# Fitting a nanobody to a strand and helix of phosphoglycerate kinase

How do you cover a patch of nonpolar side chains while also satisfying the polar backbone that runs through it? That is the problem on this phosphoglycerate kinase from Xanthomonadaceae, where a strand rich in aromatic residues lies beside a helix carrying histidines and acidic groups. All structures and binding outcomes here are computed predictions, and none comes from an assay.

Target, possibly a single domain: MGLDMYAGKTRKSTVDETAVPIFYWRKHPDLHGWMFDLAKSRLGINEMRCFNKRPVFLTGGDLDRLEEAVRNGRLPKTEGYFFGESRLEEIDHDLAFIAGARHLMRDGWNVFYDSWF

Starting nanobody: EVQLVESGGRLVRTGGSLRLSCAASGYTSDENAWGWFRQAPGKEREVVAAINWDVPVTWYADSVKGRFTISRDNAKNTVYLQMNSLKPEDTAVYYCARGKLWPPPSQMLELADYWGQGTQVTVSS

Structure prediction before any mutation:
């Protein structure tokens, strides 16, 4: 019950059973909101409930913008039923994900975000 | 089945160094988080350090940062914990553990799937 958040890697352009999870968050709604904004522009998903279990792939440019937002406290304030609150202690975990994702992309992997709520 | 075997725990003096090893038999691609935990007498088990198997990402508890270093040798399916500048408060049974996901540190204990038997580290005054 509540917002579960995942990042994964795949060699493919879509997410299937071969995708490998690499990072996890629980109840970090401001990160989730940033990802939802990306999904709106890239996938045309207009409602939060339609984002549930809908993967969105990230690019290097996306990671650059995400890192800037994380470091400067500019993740969008986001609310949802049982989403909880984002905490300042999440910053290091977010930055670790960004660094790991860049490493994977240099090694030829595609990186995506997915969620369950 | 995955089995984790720790080694290297022993008695050392304050200020000393010690290297722990944790070798795994069996491996699945979905067990990407490895960690060292410790449990002192009368205290709860706590995560000390963690390493992601897929990417060069590590984490350390504040109490050991700068003194302990976690590392991996993928060819040997082994993770190490180098412990320097040891203090009496580092005395504990040290456990190696693995889990599927790389969660925030506060959830690593809950999400660990496999545990070693533990190895005793005792730091004398």
């Amino acid at each position: 019950m509540g917002l579960d958040m995942y990042a994964g890697k795949t060699r493919k352009s879509t997410v299937d059973e071969t995708a490998v999870p690499i990072f996890y968050w629980r109840k970090h709604p401001d990160l989730h909101g940033w990802m939802f904004d990306l999904a709106k522009s890239r996938l045309g998903i207009n409602e939060m409930r339609c984002f549930n279990k809908r993967p969105v792939f990230l690019t290097g440019g996306d990671l650059d913008r995400l890192e800037e937002a994380v470091r400067n406290g500019r993740l969008p304030k986001t609310e949802g039923y049982f989403f909880g609150e984002s905490r300042l202690e999440e910053i290091d975990h977010d930055l670790a994900f960004i660094a790991g994702a860049r490493h994977l992309m240099r090694d030829g992997w595609n990186v995506f975000y997915d969620s369950w709520f | 089945e995955v089995q984790l075997v720790e080694s290297g725990g022993r008695l050392v003096r304050t200020g000393g160094s010690l290297r722990l090893s944790c070798a795994a038999s069996g491996y699945t691609s979905d067990e990407n988080a490895w960690g060292w935990f410790r449990q002192a007498p009368g205290k709860e088990r706590e995560v000390v350090a963690a390493i992601n198997w897929d990417v060069p990402v590590t984490w350390y508890a504040d109490s050991v940062k700068g003194r302990f270093t976690i590392s991996r040798d993928n060819a040997k399916n082994t993770v190490y914990l180098q412990m320097n500048s040891l203090k009496p408060e580092d005395t504990a049974v040290y456990y190696c553990a693995r889990g599927k996901l790389w969660p925030p540190p506060s959830q690593m204990l809950e999400l660990a799937d496999y545990w070693g038997q533990g190895t005793q580290v005792t730091v004398s005054s």

Numbering is sequential along each chain and follows no antibody scheme. Each mutant is compared with the parent sequence, meaning the best design so far.

## Aspartate in place of Asn52, isoleucine in place of Val57

In CDR2, Asn52 hydrogen-bonds to the backbone of target Ile22, while Val57 rests on target Phe23 and Ala96. The predicted effect is strongly negative. No reliable pose emerges, so contacts cannot say which change is responsible, although aspartate lacks asparagine's hydrogen-bond donor.

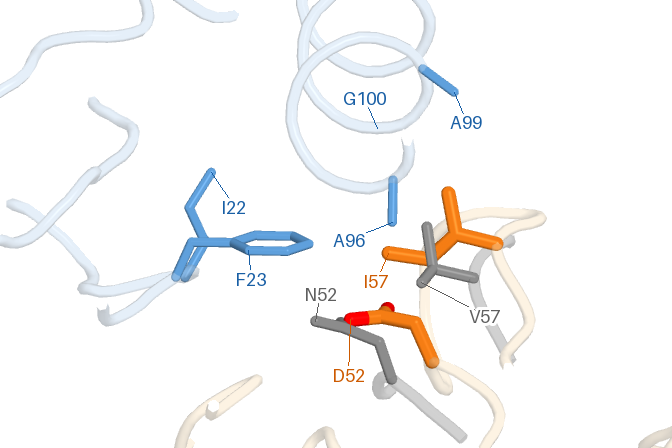
Aspartate in place of Asn52 and isoleucine in place of Val57, with old side chains gray, new ones orange, and target residues including Ile22, Phe23 and Ala96 blue. Here and below, any dashes link polar atoms that lie close in one sampled model; the discussion ignores those that don't recur across predictions.

## Leucine in place of Val55

Val55 of CDR2 sits against Gly100, His103 and Leu104 on the target helix. Predicted binding is essentially unchanged, so valine stays. Leucine trades target His103 for Phe23, while the binder loses its Asn52 hydrogen bond and Val57's contact with Phe23. Gains and losses may cancel.

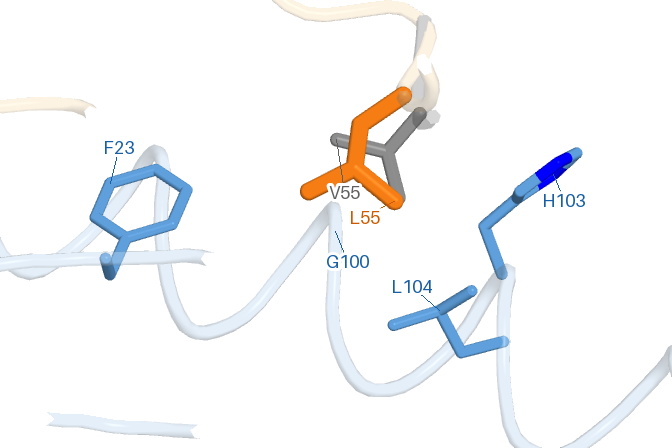
Leucine in place of Val55, beside target Phe23, Gly100, His103 and Leu104.

## Leucine in place of Pro103

Pro103 in CDR3 only grazes target Tyr24 and His93. This mutant is a poorer predicted binder. Its placement is uncertain, perhaps because leucine is too bulky here.

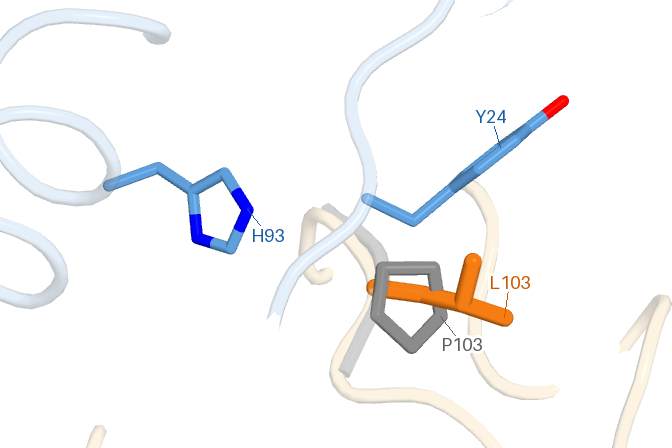
Leucine in place of Pro103, near target Tyr24 and His93.

## Alanine in place of Pro103

The same proline, at the fringe of target Tyr24 and His93, now gives way to a smaller residue. The change is predicted to strengthen binding and enters the parent sequence.

Ala103 meets target Tyr24, Leu101 reaches target Ile22, and Trp102 gains a backbone hydrogen bond with that isoleucine. Asn32 and Asn52 lose their hydrogen bonds, and Val57 leaves target Phe23. Removing the proline ring without adding bulk may let CDR3 pair better with the target strand.

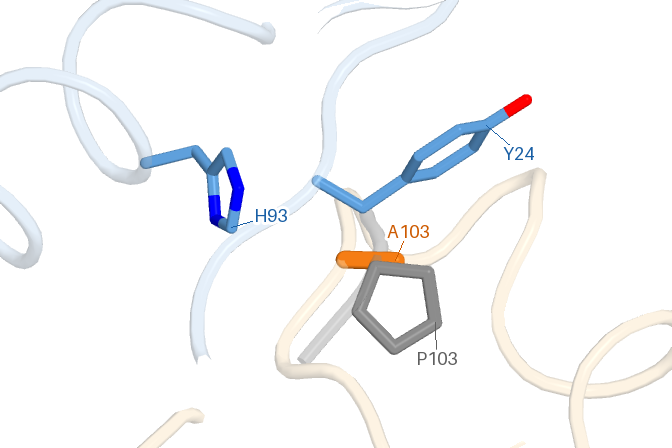
Alanine in place of Pro103, near target Tyr24 and His93.

## Leucine in place of both Val55 and Trp102

Val55 lies on the target helix. Trp102 pairs with the backbone of target Ile22 and Tyr24, leans on Phe23 and His93, and also hydrogen-bonds to that histidine. Together the changes are predicted to weaken binding greatly. No dependable pose results. Losing the broad indole ring is a plausible cause, since Leu55 alone is neutral in the starting sequence.

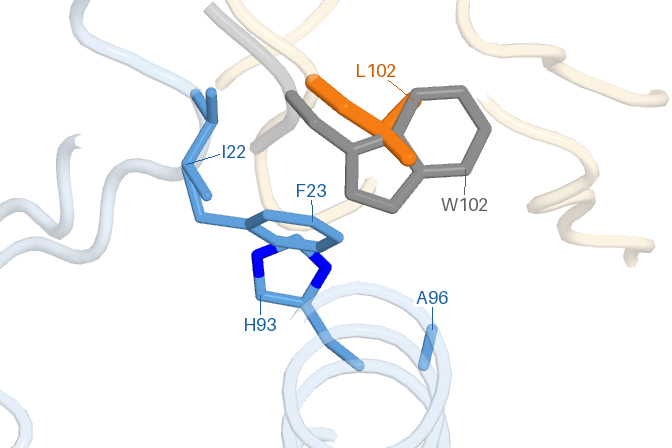
Leucine in place of Trp102, with target Ile22, Phe23, His93 and Ala96.

## Histidine in place of Val55, threonine in place of Trp102

More polar residues now take over those same helix and strand contacts. The result is a much poorer predicted binder. It cannot be placed with confidence; reduced nonpolar packing at either position could be responsible.

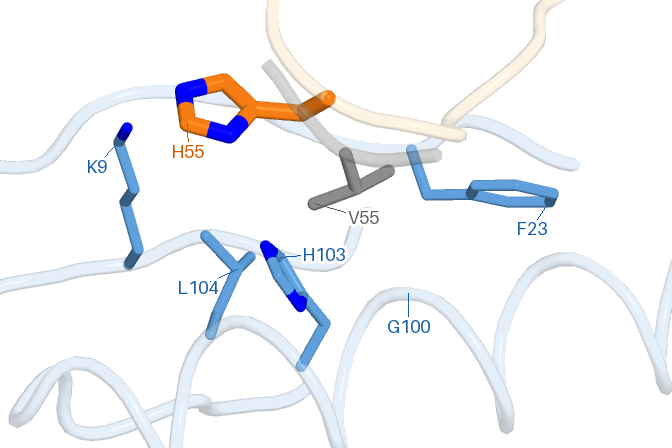
Histidine in place of Val55, with target Lys9, Phe23, His103 and Leu104.

## Isoleucine in place of Val57

In the parent sequence, Val57 rests only on target Ala96. The predicted effect is positive, and isoleucine is carried forward. It keeps Ala96 and reaches target Phe23, probably because the extra carbon fills a gap. This casts suspicion on Asp52 in the first mutant, though the background differs.

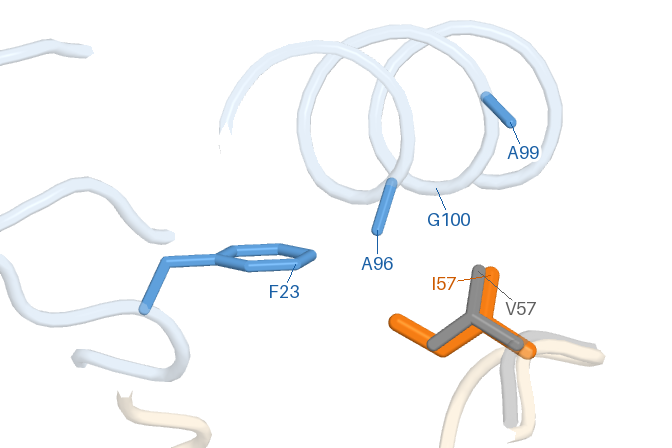
Isoleucine in place of Val57, with target Phe23, Ala96, Ala99 and Gly100.

## Tyrosine in place of Leu101, threonine in place of Trp102

Leu101 contacts target Tyr6, Pro21, Ile22 and Tyr24, while Trp102 covers target Phe23 and His93. This pair is predicted to weaken binding. Tyr101 exchanges target Ile22 for Phe23, and Thr102 retains the backbone pairing but loses His93. New contacts from binder Asp30, Lys100 and Gln107 apparently do not compensate, and neither change can be blamed alone.

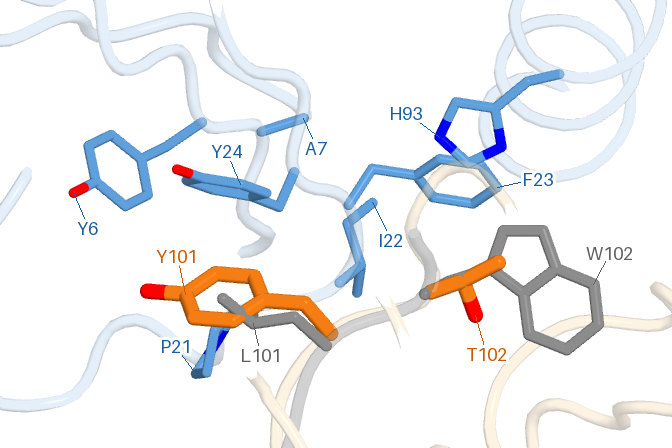
Tyrosine in place of Leu101 and threonine in place of Trp102, with target Tyr6, Pro21, Phe23, Tyr24 and His93.

## Tyrosine in place of Asn52, methionine in place of Val55

Asn52 now just brushes target Ile22, and Val55 holds its place on the helix. The mutant is a poorer predicted binder. Both new residues pack against Ile22, and Met55 adds target Phe23, while binder Asn32 loses Ile22. The wider contact does not explain the outcome.

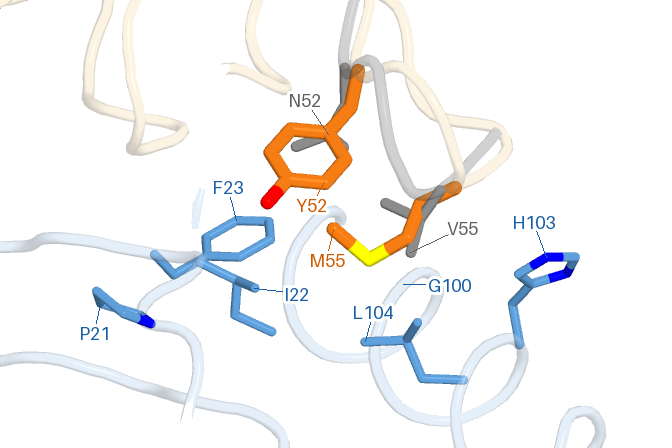
Tyrosine in place of Asn52 and methionine in place of Val55, with target Ile22, Phe23, His103 and Leu104.

## Asparagine in place of Lys100

Lys100 of CDR3 makes only glancing contact with target Pro21 and Ile22. The change has a large negative predicted effect. Asparagine touches them just as lightly, so the contacts offer no explanation. Lysine may contribute through charge or loop shape.

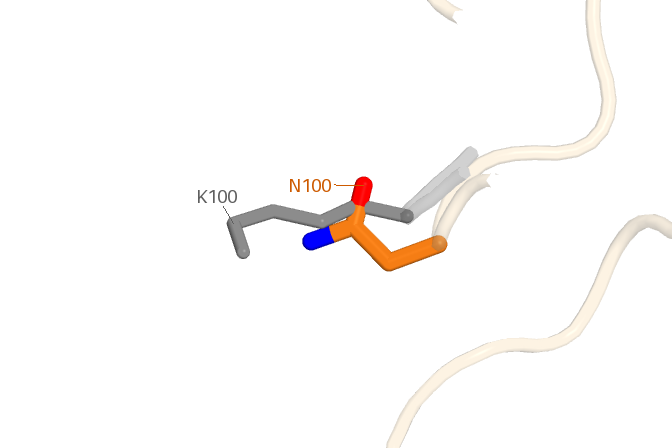
Asparagine in place of Lys100, with no target residue near enough to draw.

## Alanine in place of Pro56

Pro56 in CDR2 lies against target His103. Replacing it is predicted to weaken binding sharply. Alanine keeps that contact, but Val55 loses target His103 and Asn32 loses target Ile22, even as new contacts form elsewhere. The proline's rigidity may hold this loop in a useful shape.

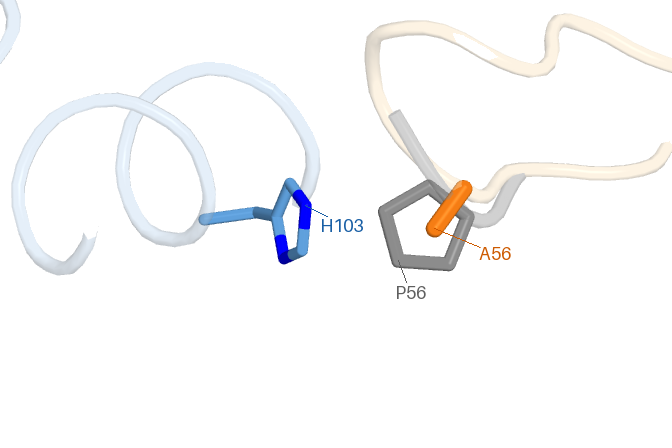
Alanine in place of Pro56, beside target His103.

## Phenylalanine in place of Leu101

Leu101 nestles among target Tyr6, Pro21, Ile22 and Tyr24. The predicted effect is neutral, and leucine remains. Phenylalanine keeps all but Ile22, suggesting that a ring fits here without adding much.

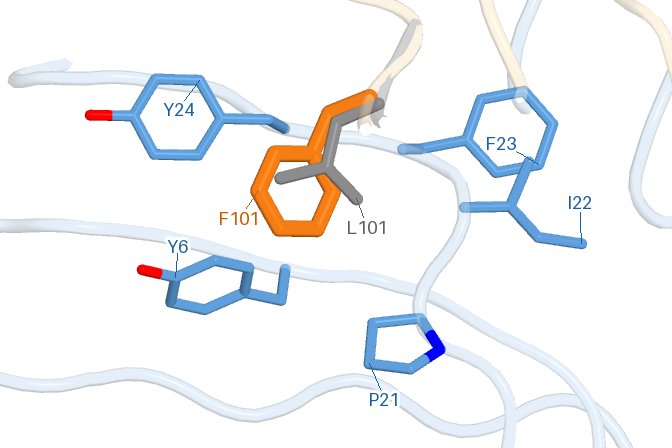
Phenylalanine in place of Leu101, among target Tyr6, Pro21, Ile22 and Tyr24.

## Leucine in place of Val55, proline in place of Ala103

Val55 meets target Gly100, His103 and Leu104, while Ala103 only skims target Tyr24 and His93 in this parent sequence. The mutant is a far poorer predicted binder. Leu55 holds only Leu104, and Asp54 loses its salt bridge to target Lys9. Restoring proline plausibly undoes the earlier gain, though it is not isolated here.

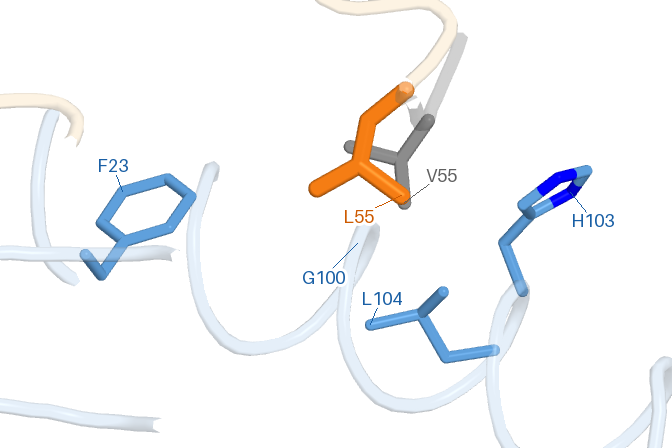
Leucine in place of Val55, near target Phe23, Gly100, His103 and Leu104.

## Aspartate in place of Trp102

Trp102 pairs with the target strand and spans target Phe23 and His93. This single change is predicted to weaken binding severely. No convincing pose remains. A short, charged side chain probably cannot cover that aromatic surface and would be costly to bury.

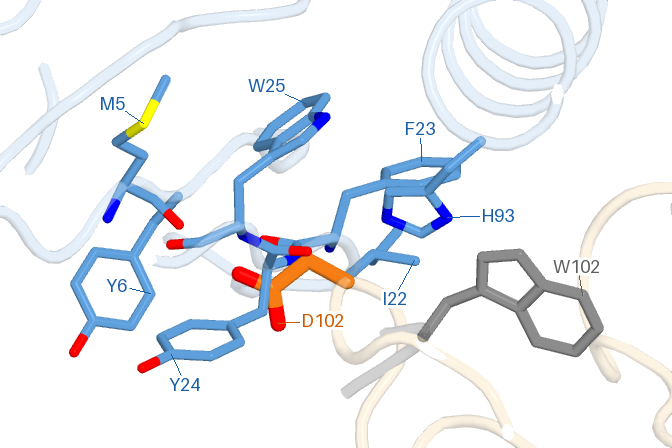
Aspartate in place of Trp102, laid onto the parent sequence's pose, with target Ile22, Phe23, Tyr24 and His93.

## Valine in place of Ala33, leucine in place of Val55

Ala33 in CDR1 has no lasting target contact, and Val55 sits on target Gly100, His103 and Leu104. The predicted effect is strongly positive, and both changes join the parent sequence.

Leu55 spans target Phe23, His103 and Leu104, and framework Lys65 forms a salt bridge with target Asp92. Asp54 loses its bridge to target Lys9, and Asn32 and Leu101 lose target Ile22 and Tyr6, respectively. Val33 makes no steady contact either, but may support the loops from within so that leucine fits. Without a mutant carrying Val33 alone, the credit belongs to the pair.

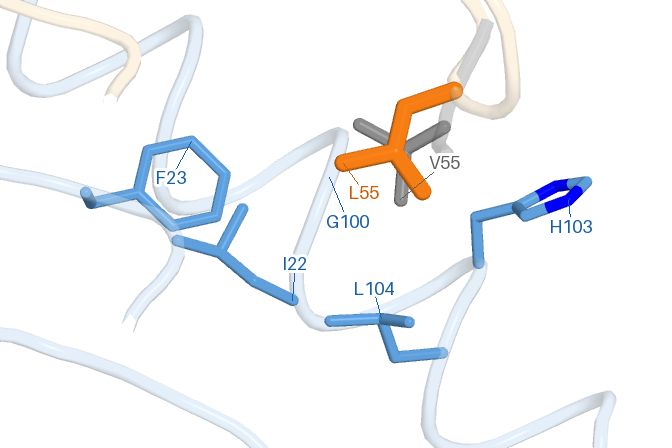
Leucine in place of Val55, with target Ile22, Phe23, His103 and Leu104.

## Isoleucine in place of Gln107, glutamate in place of Leu111

Both original CDR3 residues press against target Tyr24. This mutant is a much poorer predicted binder. Ile107 maintains the contact and Leu101 regains target Tyr6, but Glu111 hardly reaches Tyr24. Swapping nonpolar cover for a charge may be the cost, although the changes are not separated.

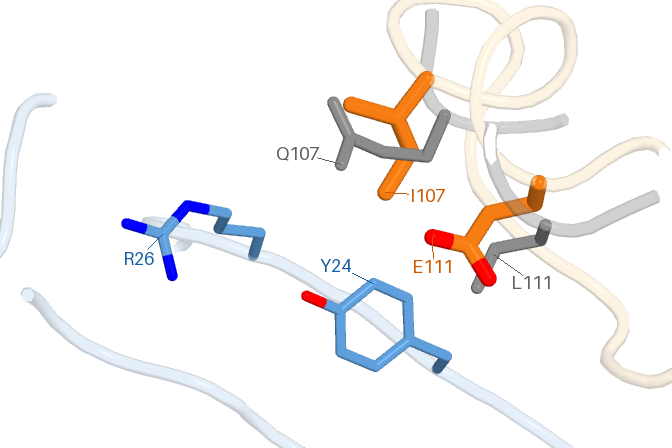
Isoleucine in place of Gln107 and glutamate in place of Leu111, near target Tyr24 and Arg26.

## Glutamine in place of Asp54

Asp54 in CDR2 now has only a marginal contact with target His103. The predicted effect is negative. Glutamine hydrogen-bonds to target Lys9, and Leu55 adds target Gly100. These gains do not account for the result; perhaps aspartate's charge helps even without a steady salt bridge.

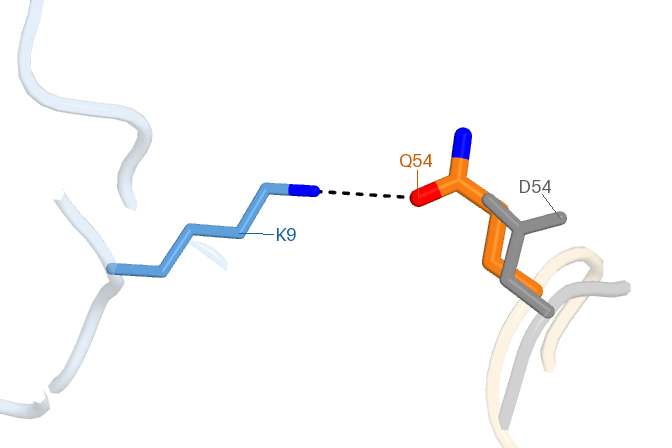
Glutamine in place of Asp54, beside target Lys9.

## Alanine in place of Pro105

Pro105 of CDR3 has no persistent contact with the target. Predicted binding stays about level, and proline is retained. Alanine makes no steady contact either, so the ring seems dispensable here.

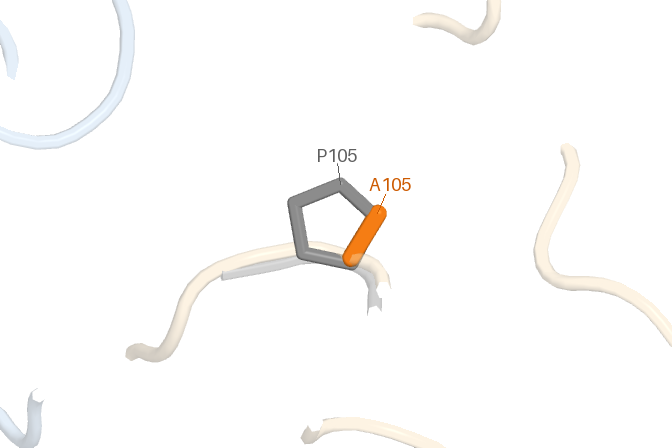
Alanine in place of Pro105, with no target residue close enough to show.

## What this target wants from a binder

The best design overall carries Val33, Leu55, Ile57 and Ala103. It is a far better predicted binder than the start, with a confidently modelled interface.

Final sequence: EVQLVESGGRLVRTGGSLRLSCAASGYTSDENVWGWFRQAPGKEREVVAAINWDLPITWYADSVKGRFTISRDNAKNTVYLQMNSLKPEDTAVYYCARGKLWAPPSQMLELADYWGQGTQVTVSS

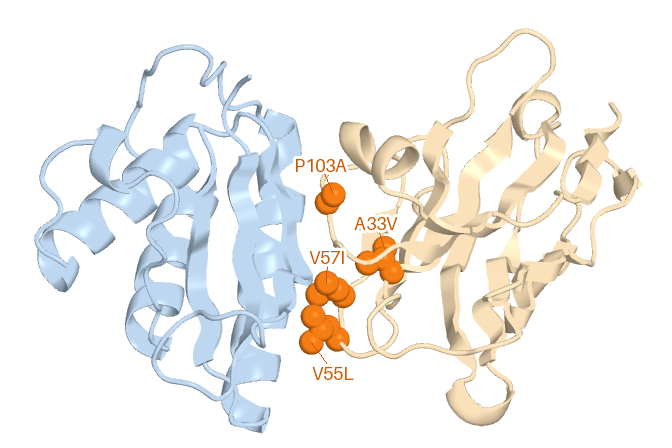
The whole final complex, with the target pale blue, the binder pale orange and side chains that differ from the start as orange spheres.

Along the strand, the predictions favor backbone pairing between binder position 102 and target Ile22 and Tyr24, with tryptophan covering target Phe23 and His93. Next to it, they prefer a small alanine at 103 and accept leucine or phenylalanine at 101. Binder Gln107 and Leu111 complete the packing around target Tyr24.

Toward the helix, they favor aliphatic side chains that also reach target Phe23: Ile57, and Leu55 when accompanied by Val33. They also favor keeping the binder's rigid Pro56 and its charged Asp54 and Lys100, while Lys65 supplies a modelled salt bridge.

They disfavor proline or leucine at binder position 103 and aspartate at 102. Other small residues at 102, aspartate or tyrosine at 52, and glutamate at 111 are suspect too, though seen only alongside other changes. Extra contacts alone are a poor guide, since several mutants gain them and are still predicted to bind more weakly.